Designing a minibinder for a bacterial DUF192 protein

The site on this bacterial DUF192 domain-containing protein mixes aromatic rings with charged and polar groups, many of them on loops. A binder has to cover the greasy surfaces without stranding polar atoms that would otherwise be satisfied by water. Every structure and every verdict on binding below comes from computation, not from experiment.

Target sequence: MSGGPGHSKQRIALVGSLLWILACGASDTLLPSTPSKPEGSARIQGQSIALELARTPQEQALGLGQRDGLAWGHGMLFVYEEPQFHRFWMKDMRFDIDILWIREGRIVDISHNVRHRPGSTGDQVSPRELADQVLELPAGYAAAQGLRLGHRVDIAILKND

Starting binder, 63 residues: PRIPFKDEEHEREFNRLARRVLRRYKEDGESGEDLYEIFYLEDRPYYLYYDDEEGRLRLELVE

The two are predicted to dock like this:
Amino acid sequence: MSGGPGHSKQRIALVGSLLWILACGASDTLLPSTPSKPEGSARIQGQSIALELARTPQEQALGLGQRDGLAWGHGMLFVYEEPQFHRFWMKDMRFDIDILWIREGRIVDISHNVRHRPGSTGDQVSPRELADQVLELPAGYAAAQGLRLGHRVDIAILKND
Amino acid sequence: PRIPFKDEEHEREFNRLARRVLRRYKEDGESGEDLYEIFYLEDRPYYLYYDDEEGRLRLELVE
């Protein structure tokens, strides 16, 4: 029954020890995971979310990878010219996220608690509907805020970004 | 993050392989093991397979 990719993953346990070595960084005034100034905002069901944008292919491939976390009420927005069945993964992620799949300003699908796995690409997810925007949020945010399919997402992108 | 496909044709190839993996799993796959495809991203090979413990398609770097 061995062979192929699935079985080699049982040895991932040693990756976890590498993750908490990051805490040895002495100074904790500002962690690298602290986002820069917001590049926009989203409003959904009366809740505001401060946005970073993933604009270039390089930014979209990195996403929130290599960060130590994402603050509650913060998110990363991916914008596309055409609706697609996007494929997302958790490569280089250090924490779990929620993903909102958005089309024409409305939530068309939600991926809850998309899991990272140290040293791995983690979960791979796609929406069940075409989406022209993708919003990555802290894991559990969508459920905690009662976000549902059909809810509007009002996005404002700040200029000079 | 978004999976960094080179272009639309590259993404269509991924989708084709993903569907093939799922179909073979459904048809052959009480075991679920050893049913995978090799797919290249950024010039590196990945296993593409269905992880039935997680109920998801996965990509795992071939080391």

In the starting model, the binder's N-terminal loop lies along target Arg87, Phe88 and Trp89, with further contacts from its first helix and its strands. All mutations are in the binder. Each candidate is built from, and compared with, the working design, meaning the best so far.

1. What happens with Pro1→Asp and Arg2→Lys? The pair is predicted to be strongly deleterious. Pro1 normally rests against target Ala61, Leu62, Gly63, Trp89 and Met93, and Arg2 against target Gln60, Tyr80 and Phe88. The candidate has no reliable bound structure. A carboxylate may suit Pro1's largely nonpolar surroundings poorly, though the two mutations cannot be separated.

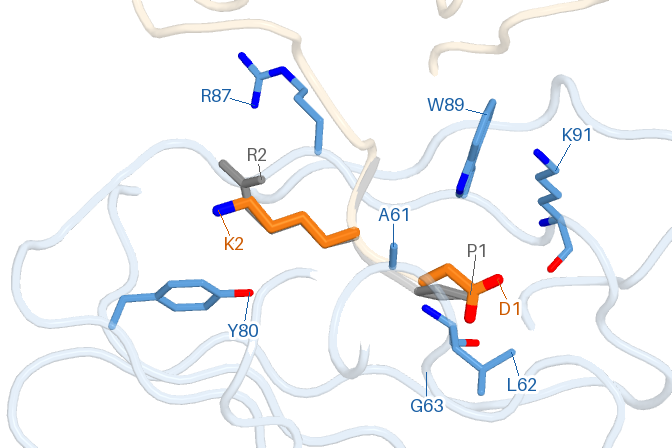
Pro1→Asp and Arg2→Lys with target Leu62, Tyr80 and Trp89; in close-ups, old side chains are gray, new ones orange and target residues blue. Each close-up shows one of several predicted models, with close polar atoms joined by dashes; the description keeps to bonds found in a majority of the models.

2. How do Arg2→Met, Pro4→Asp and Glu60→Arg fare? Together they are predicted to be very harmful. Binder Glu60 only grazes target Thr121, but Pro4 packs against target Ala61 and Trp89. Replacing that ring with a charge could help explain why the model can no longer place the binder with confidence.

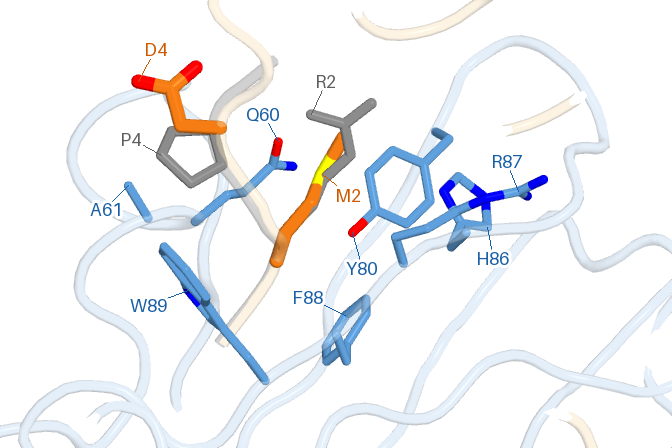
Arg2→Met and Pro4→Asp with target Gln60, Ala61, Phe88 and Trp89.

3. What about Arg2→Val, Ile3→Phe and Asn15→Gln? This set is predicted to be deleterious. Val2 reaches target Phe78 instead of Tyr80, Phe3 keeps the partners of Ile3, and Gln15 trades a hydrogen bond to target Arg87 for one to the Phe85 backbone. The binder shifts, taking its Leu41 and Tyr46 off target Trp89. With gains and losses mixed, no single cause stands out.

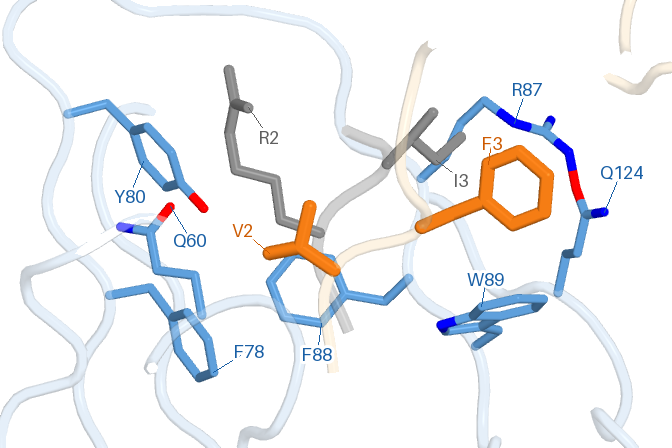
Arg2→Val and Ile3→Phe with target Phe78, Arg87, Phe88 and Trp89.

4. What follows from Arg2→His and Glu60→Asn? The combination is predicted to be harmful. No dependable pose emerges, so new contacts cannot be read. Binder position 60 has little contact to lose, which suggests that histidine may be a poor substitute for arginine against target Tyr80 and Phe88.

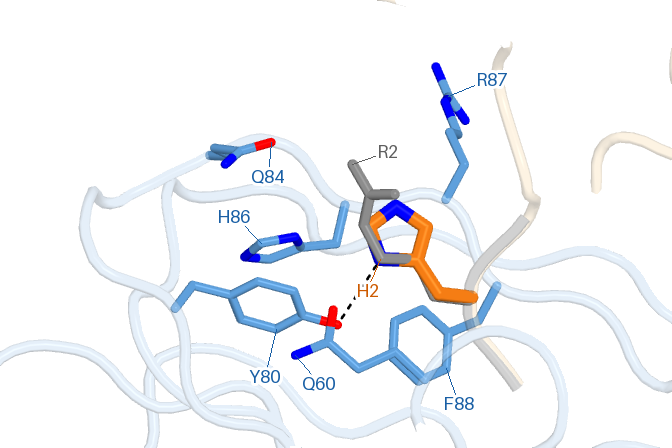
Arg2→His with target Gln60, Tyr80 and Phe88.

5. What do Arg2→Pro and Ala18→Val do? They are predicted to be beneficial, and this candidate becomes the working design. Pro2 gives up the backbone hydrogen bond to target Gln60 and the contact with Tyr80, and packs against Gln60, Phe78 and Phe88. Val18 just brushes target Arg87. Proline's ring may stiffen the loop while offering the aromatics a nonpolar face, but the credit belongs to the pair.

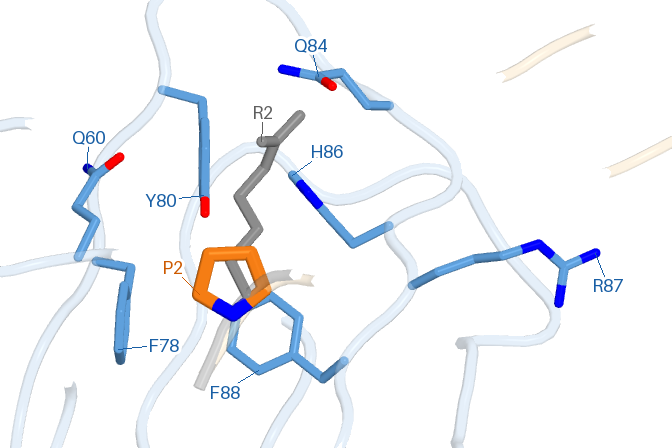
Arg2→Pro with target Gln60, Phe78, Tyr80 and Phe88.

6. Where do Pro1→Glu, Phe14→Arg and Asn15→Ser lead? The trio is predicted to be severely deleterious. Pro1 had packed against target Leu62, Trp89 and Met93, while Phe14 and Asn15 both engaged target Arg87. No convincing complex forms. Burying an acid at the tip and bringing arginine up to arginine are both plausible costs.

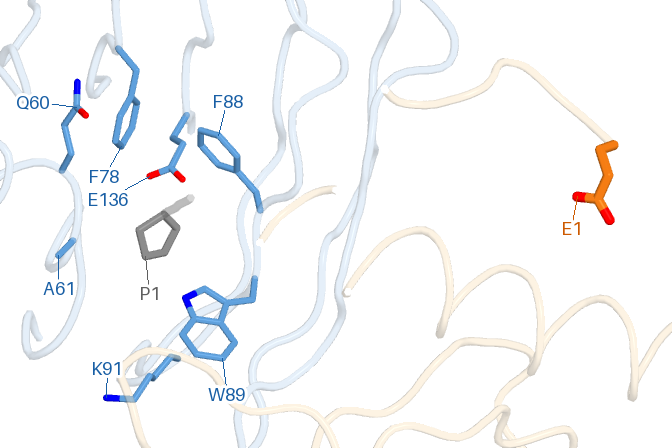
Pro1→Glu, overlaid on the earlier pose, with target Phe88, Trp89 and Lys91.

7. How does the binder respond to Leu41→Ile, Tyr46→Leu and Arg58→Ile? These strand mutations are predicted to be harmful. Ile41 still meets target Trp89, but Leu46 scarcely reaches the ring that Tyr46 packed against. Ile58 removes a positive charge near target Arg115 and Arg117 and makes little contact itself. Lost packing may outweigh that electrostatic relief.

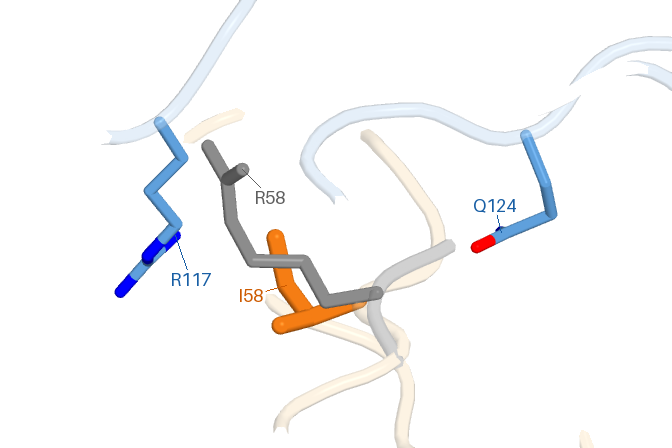
Arg58→Ile, with the old binder overlaid on the new pose, and target Arg117 and Gln124.

8. What is the effect of Pro1→Asp, Glu54→Asp and Arg56→Ser? It is predicted to be strongly deleterious. In the working design, Glu54 forms a salt bridge with target Arg115, and Arg56 another with target Asp123. The candidate shortens one partner, removes the other and again puts an acid in Pro1's nonpolar niche. Any of these could contribute to its uncertain placement.

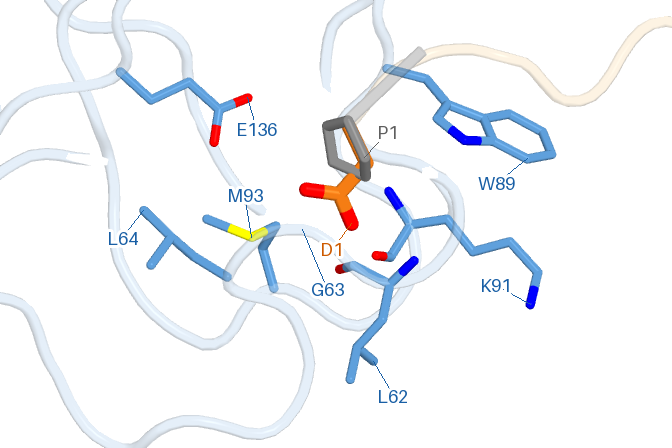
Pro1→Asp, overlaid on the earlier pose, with target Leu62, Trp89 and Met93.

9. What comes of Pro1→Lys, Phe14→Pro and Arg58→Gln? This candidate's mutations are predicted to be very harmful. Gln58 takes a like charge away from the target's arginines, yet no trustworthy pose results. A positive side chain may suit Pro1's niche no better than a negative one, and Pro14 both removes the ring that lay against target Arg87 and risks kinking the helix.

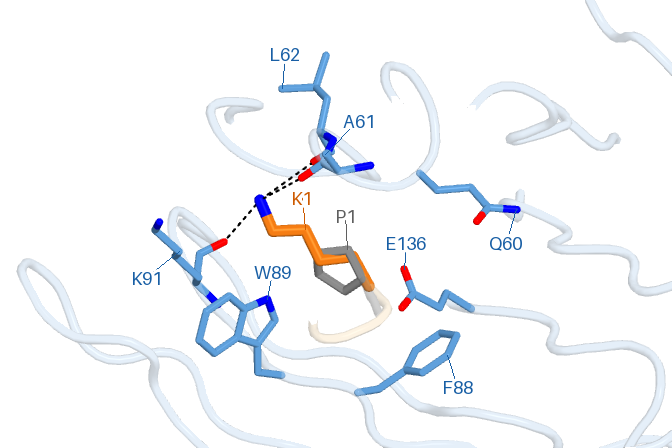
Pro1→Lys with target Leu62, Trp89 and Lys91.

10. And Pro1→Glu with Asn15→Glu and Arg56→Leu? The set is predicted to be deleterious by a wide margin. Glu15 could in principle pair with target Arg87, as Asn15 did through a hydrogen bond, but the model settles on no clear complex. Leu56 cannot keep the salt bridge to target Asp123, and the tip again lacks its proline ring.

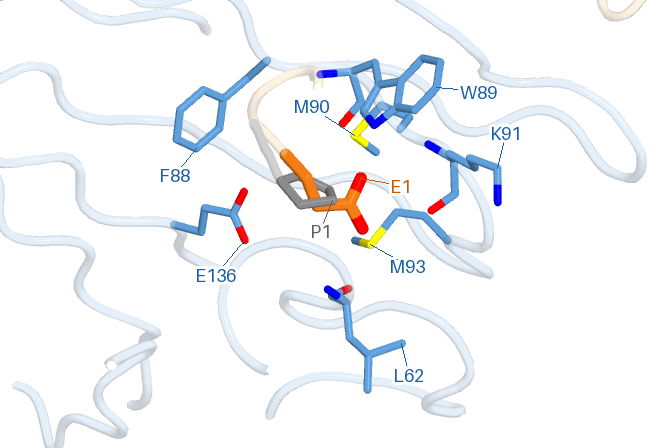
Pro1→Glu, overlaid on the earlier pose, with target Leu62, Trp89 and Met93.

11. What do Val18→Trp and Leu59→Ser bring? The exchange is predicted to be harmful. In a shifted pose, Trp18 packs against target Phe85 and hydrogen-bonds to the Pro127 backbone. Ser59 hydrogen-bonds to target Gln124 but loses leucine's packing on Trp89 and its backbone bond to Thr121. The new contacts apparently do not repay those losses.

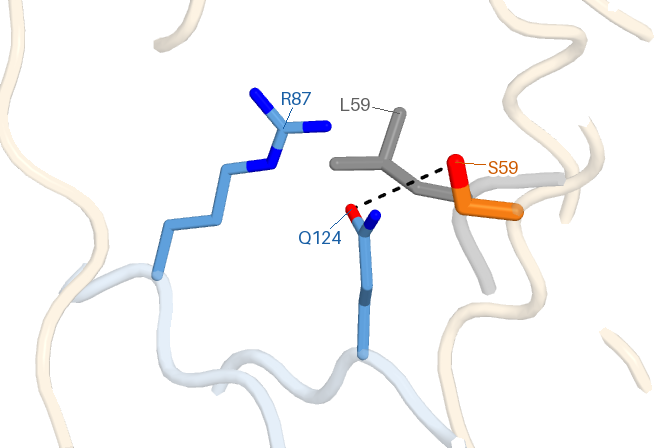
Leu59→Ser, with the old binder overlaid on the new pose, and target Arg87 and Gln124.

12. How do Ile3→Ala, His10→Gln and Tyr36→Val turn out? They are predicted to be helpful, and all three are carried forward. Ala3 keeps its backbone bond to target Arg87 and its packing on Arg87 and Trp89, but leaves Phe88. Positions 10 and 36 make no lasting target contact. The binder moves: its Phe14 and Val18 now pack against target Phe85, and Pro4 gains a backbone hydrogen bond to Arg87. Meanwhile Asn15 releases target Arg87, and Leu41 and Tyr46 leave target Trp89. A smaller residue 3 may permit this arrangement, though it is not tested alone.

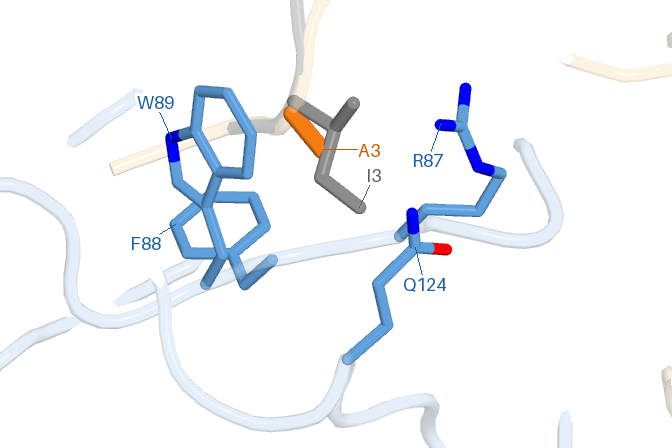
Ile3→Ala with target Arg87, Phe88 and Trp89.

13. What results from Pro2→Met, Arg56→His and Arg58→Lys? The change is predicted to be strongly deleterious. Met2 restores the backbone bond to target Gln60 and swaps Phe78 for Tyr80. His56 still packs against target Arg128, and Lys58 remains peripheral. However, binder Glu54 and Leu57 lose their backbone hydrogen bonds with Arg128, suggesting a loosened strand that the regained bond cannot offset.

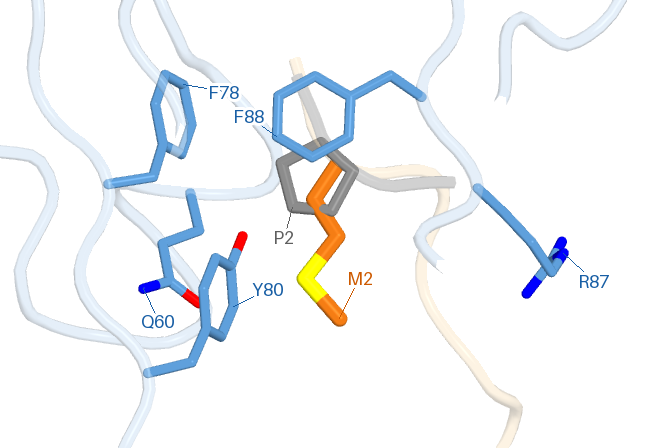
Pro2→Met with target Gln60, Phe78, Tyr80 and Phe88.

14. What about Pro1→Trp and Leu57→Trp? The two tryptophans are predicted to be highly harmful. Pro1 had fitted against target Leu62, Gly63 and Trp89, while Leu57 packed on target Phe85 and paired its backbone with Arg128. The binder now lacks a credible pose, perhaps because one or both sites have no room for an indole.

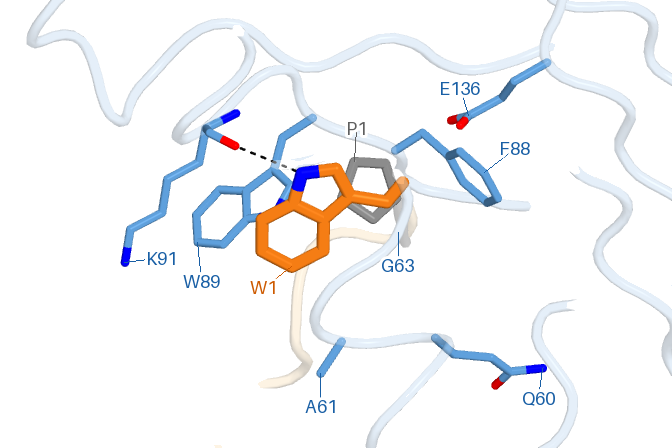
Pro1→Trp with target Gly63, Phe88 and Trp89.

15. How do Arg19→Glu, Arg56→Met and Leu59→Phe compare with the working design? They are predicted to be deleterious. Glu19 touches target Phe85 but forfeits arginine's salt bridge to Glu82 and hydrogen bond to the Pro83 backbone. Met56 moves from target Arg128 to Ser111 and Val125, and Phe59 leaves target Phe85 for Gln124, Val125 and Ser126. Binder Glu54 also loses its bond to Arg128, so the strand seems to drift from a better position.

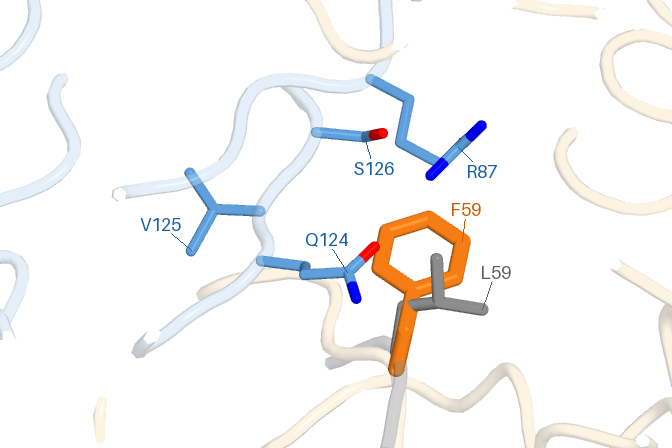
Leu59→Phe, with the old binder overlaid on the new pose, and target Arg87, Gln124, Val125 and Ser126.

16. What happens with Leu22→Arg, Glu54→Ile and Leu57→Lys? This group is predicted to be very harmful. Leu22 had packed against target Leu130, Leu57 against target Phe85, and the Glu54 backbone had bonded to target Arg128. No firm pose remains. Turning two nonpolar contacts into positive charges near a target arginine is a likely cause.

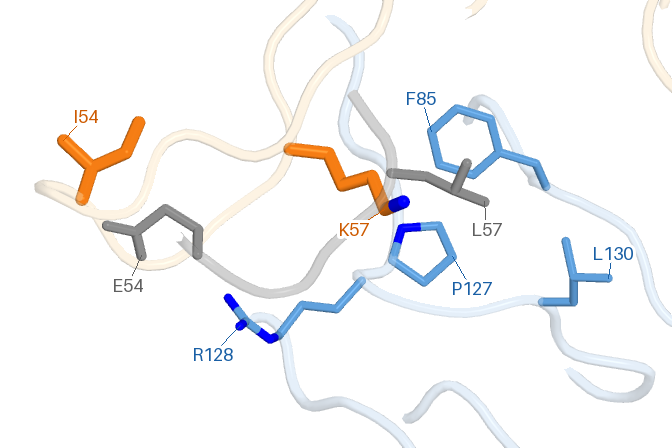
Leu57→Lys and Glu54→Ile, overlaid on the earlier pose, with target Phe85, Arg128 and Leu130.

17. Where do Pro2→Ser, Phe14→Met and Arg56→Ile leave the design? Their joint effect is predicted to be severely deleterious. Ser2 regains the backbone bond to target Gln60 but loses Phe78, Met14 loses target Phe85, and Ile56 leaves target Arg128 for Val125. As the binder shifts, its Leu22 and Leu48 come off target Leu130 and Phe85, respectively. Poorer nonpolar packing may account for the decline.

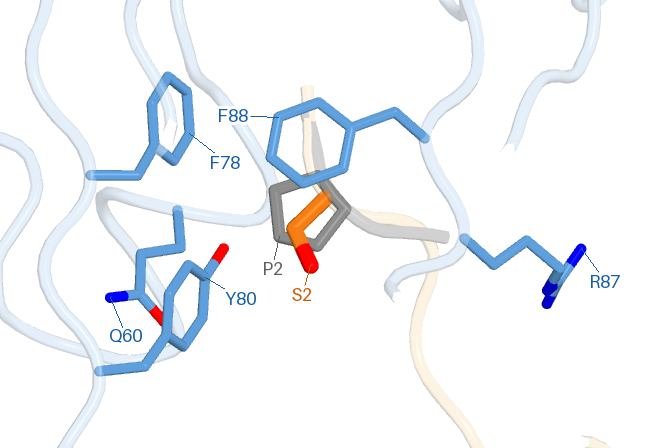
Pro2→Ser with target Gln60, Phe78 and Phe88.

18. What do Glu8→Lys, Glu42→Asp and Glu54→Arg do? They are predicted to be beneficial, and the working design adopts them. Positions 8 and 42 have no persistent target contact, and Arg54 keeps the bond to target Arg128, which uses the binder's backbone and so needs no particular side chain. Binder Arg19 even loses its salt bridge to target Glu82. The contacts do not explain this gain.

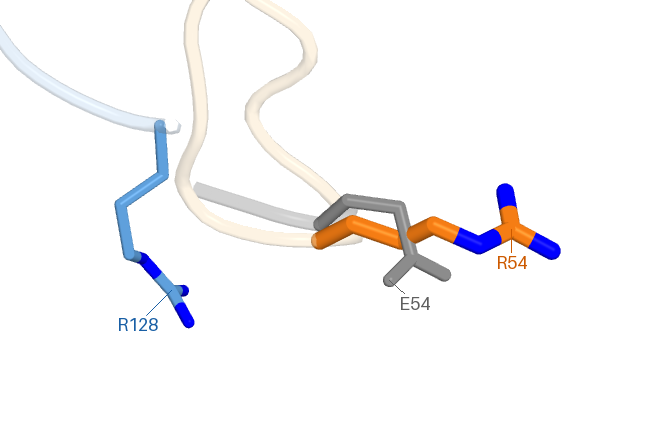
Glu54→Arg with target Arg128.

19. What follows from Pro1→Leu and Glu11→Asn? The pair is predicted to be strongly harmful. Glu11 only skims target Gln84, whereas Pro1 sits against target Leu62, Gly63, Trp89 and Met93 and bonds to the Trp89 backbone. Although leucine is also nonpolar, the binder cannot be reliably placed, which suggests that proline's compact ring matters beyond its greasiness.

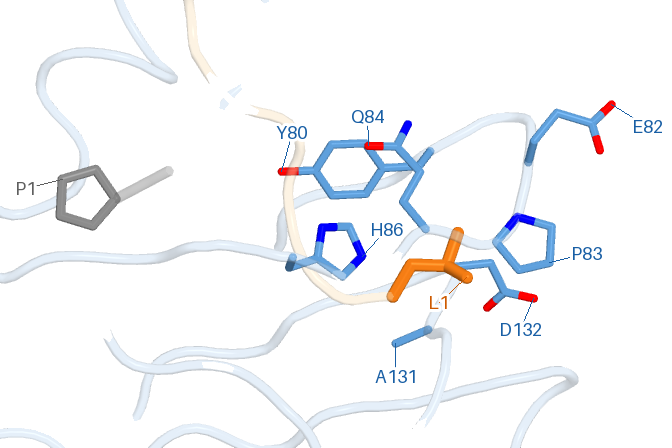
Pro1→Leu, overlaid on the earlier pose, with target Tyr80, Glu82, Pro83 and Gln84.

The best design overall is candidate 18, which carries Arg2→Pro, Ile3→Ala, Glu8→Lys, His10→Gln, Ala18→Val, Tyr36→Val, Glu42→Asp and Glu54→Arg. It is predicted to bind far better than the starting design, with a confidently modelled interface.

Final sequence: PPAPFKDKEQEREFNRLVRRVLRRYKEDGESGEDLVEIFYLDDRPYYLYYDDERGRLRLELVE

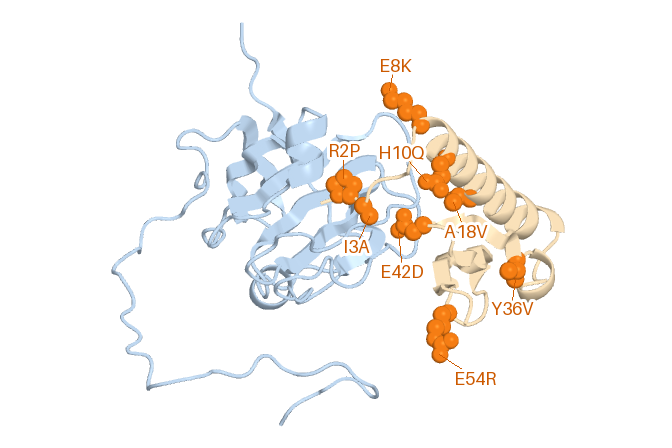
The whole final complex, with the target pale blue, the binder pale orange and side chains that differ from the start as orange spheres.

What does this target want from a binder? The predictions favor an N-terminal Pro-Pro-Ala-Pro segment with compact, nonpolar side chains. Pro1 nests against target Leu62, Gly63, Trp89 and Met93, Pro2 covers target Phe78 and Phe88, and the segment's backbone hydrogen-bonds to target Arg87 and Trp89. Every candidate that replaces Pro1 loses a reliable pose, although each carries other mutations too.

They also favor a nonpolar cluster around target Phe85, made of binder Phe14, Val18, Leu48, Leu57 and Leu59, with Leu22 on target Leu130. Binder Arg19 supplies a hydrogen bond to the target's Pro83 backbone. Binder residues 54 to 57 hold target Arg128 through backbone hydrogen bonds and the packing of Arg56, a residue replaced only in candidates that fare worse.

The changes the predictions disfavor are charged or bulkier residues at position 1, charges in place of the contacting leucines, and giving up Pro2 to regain a hydrogen bond. Because all mutations come in groups, these preferences remain inferences from computed models.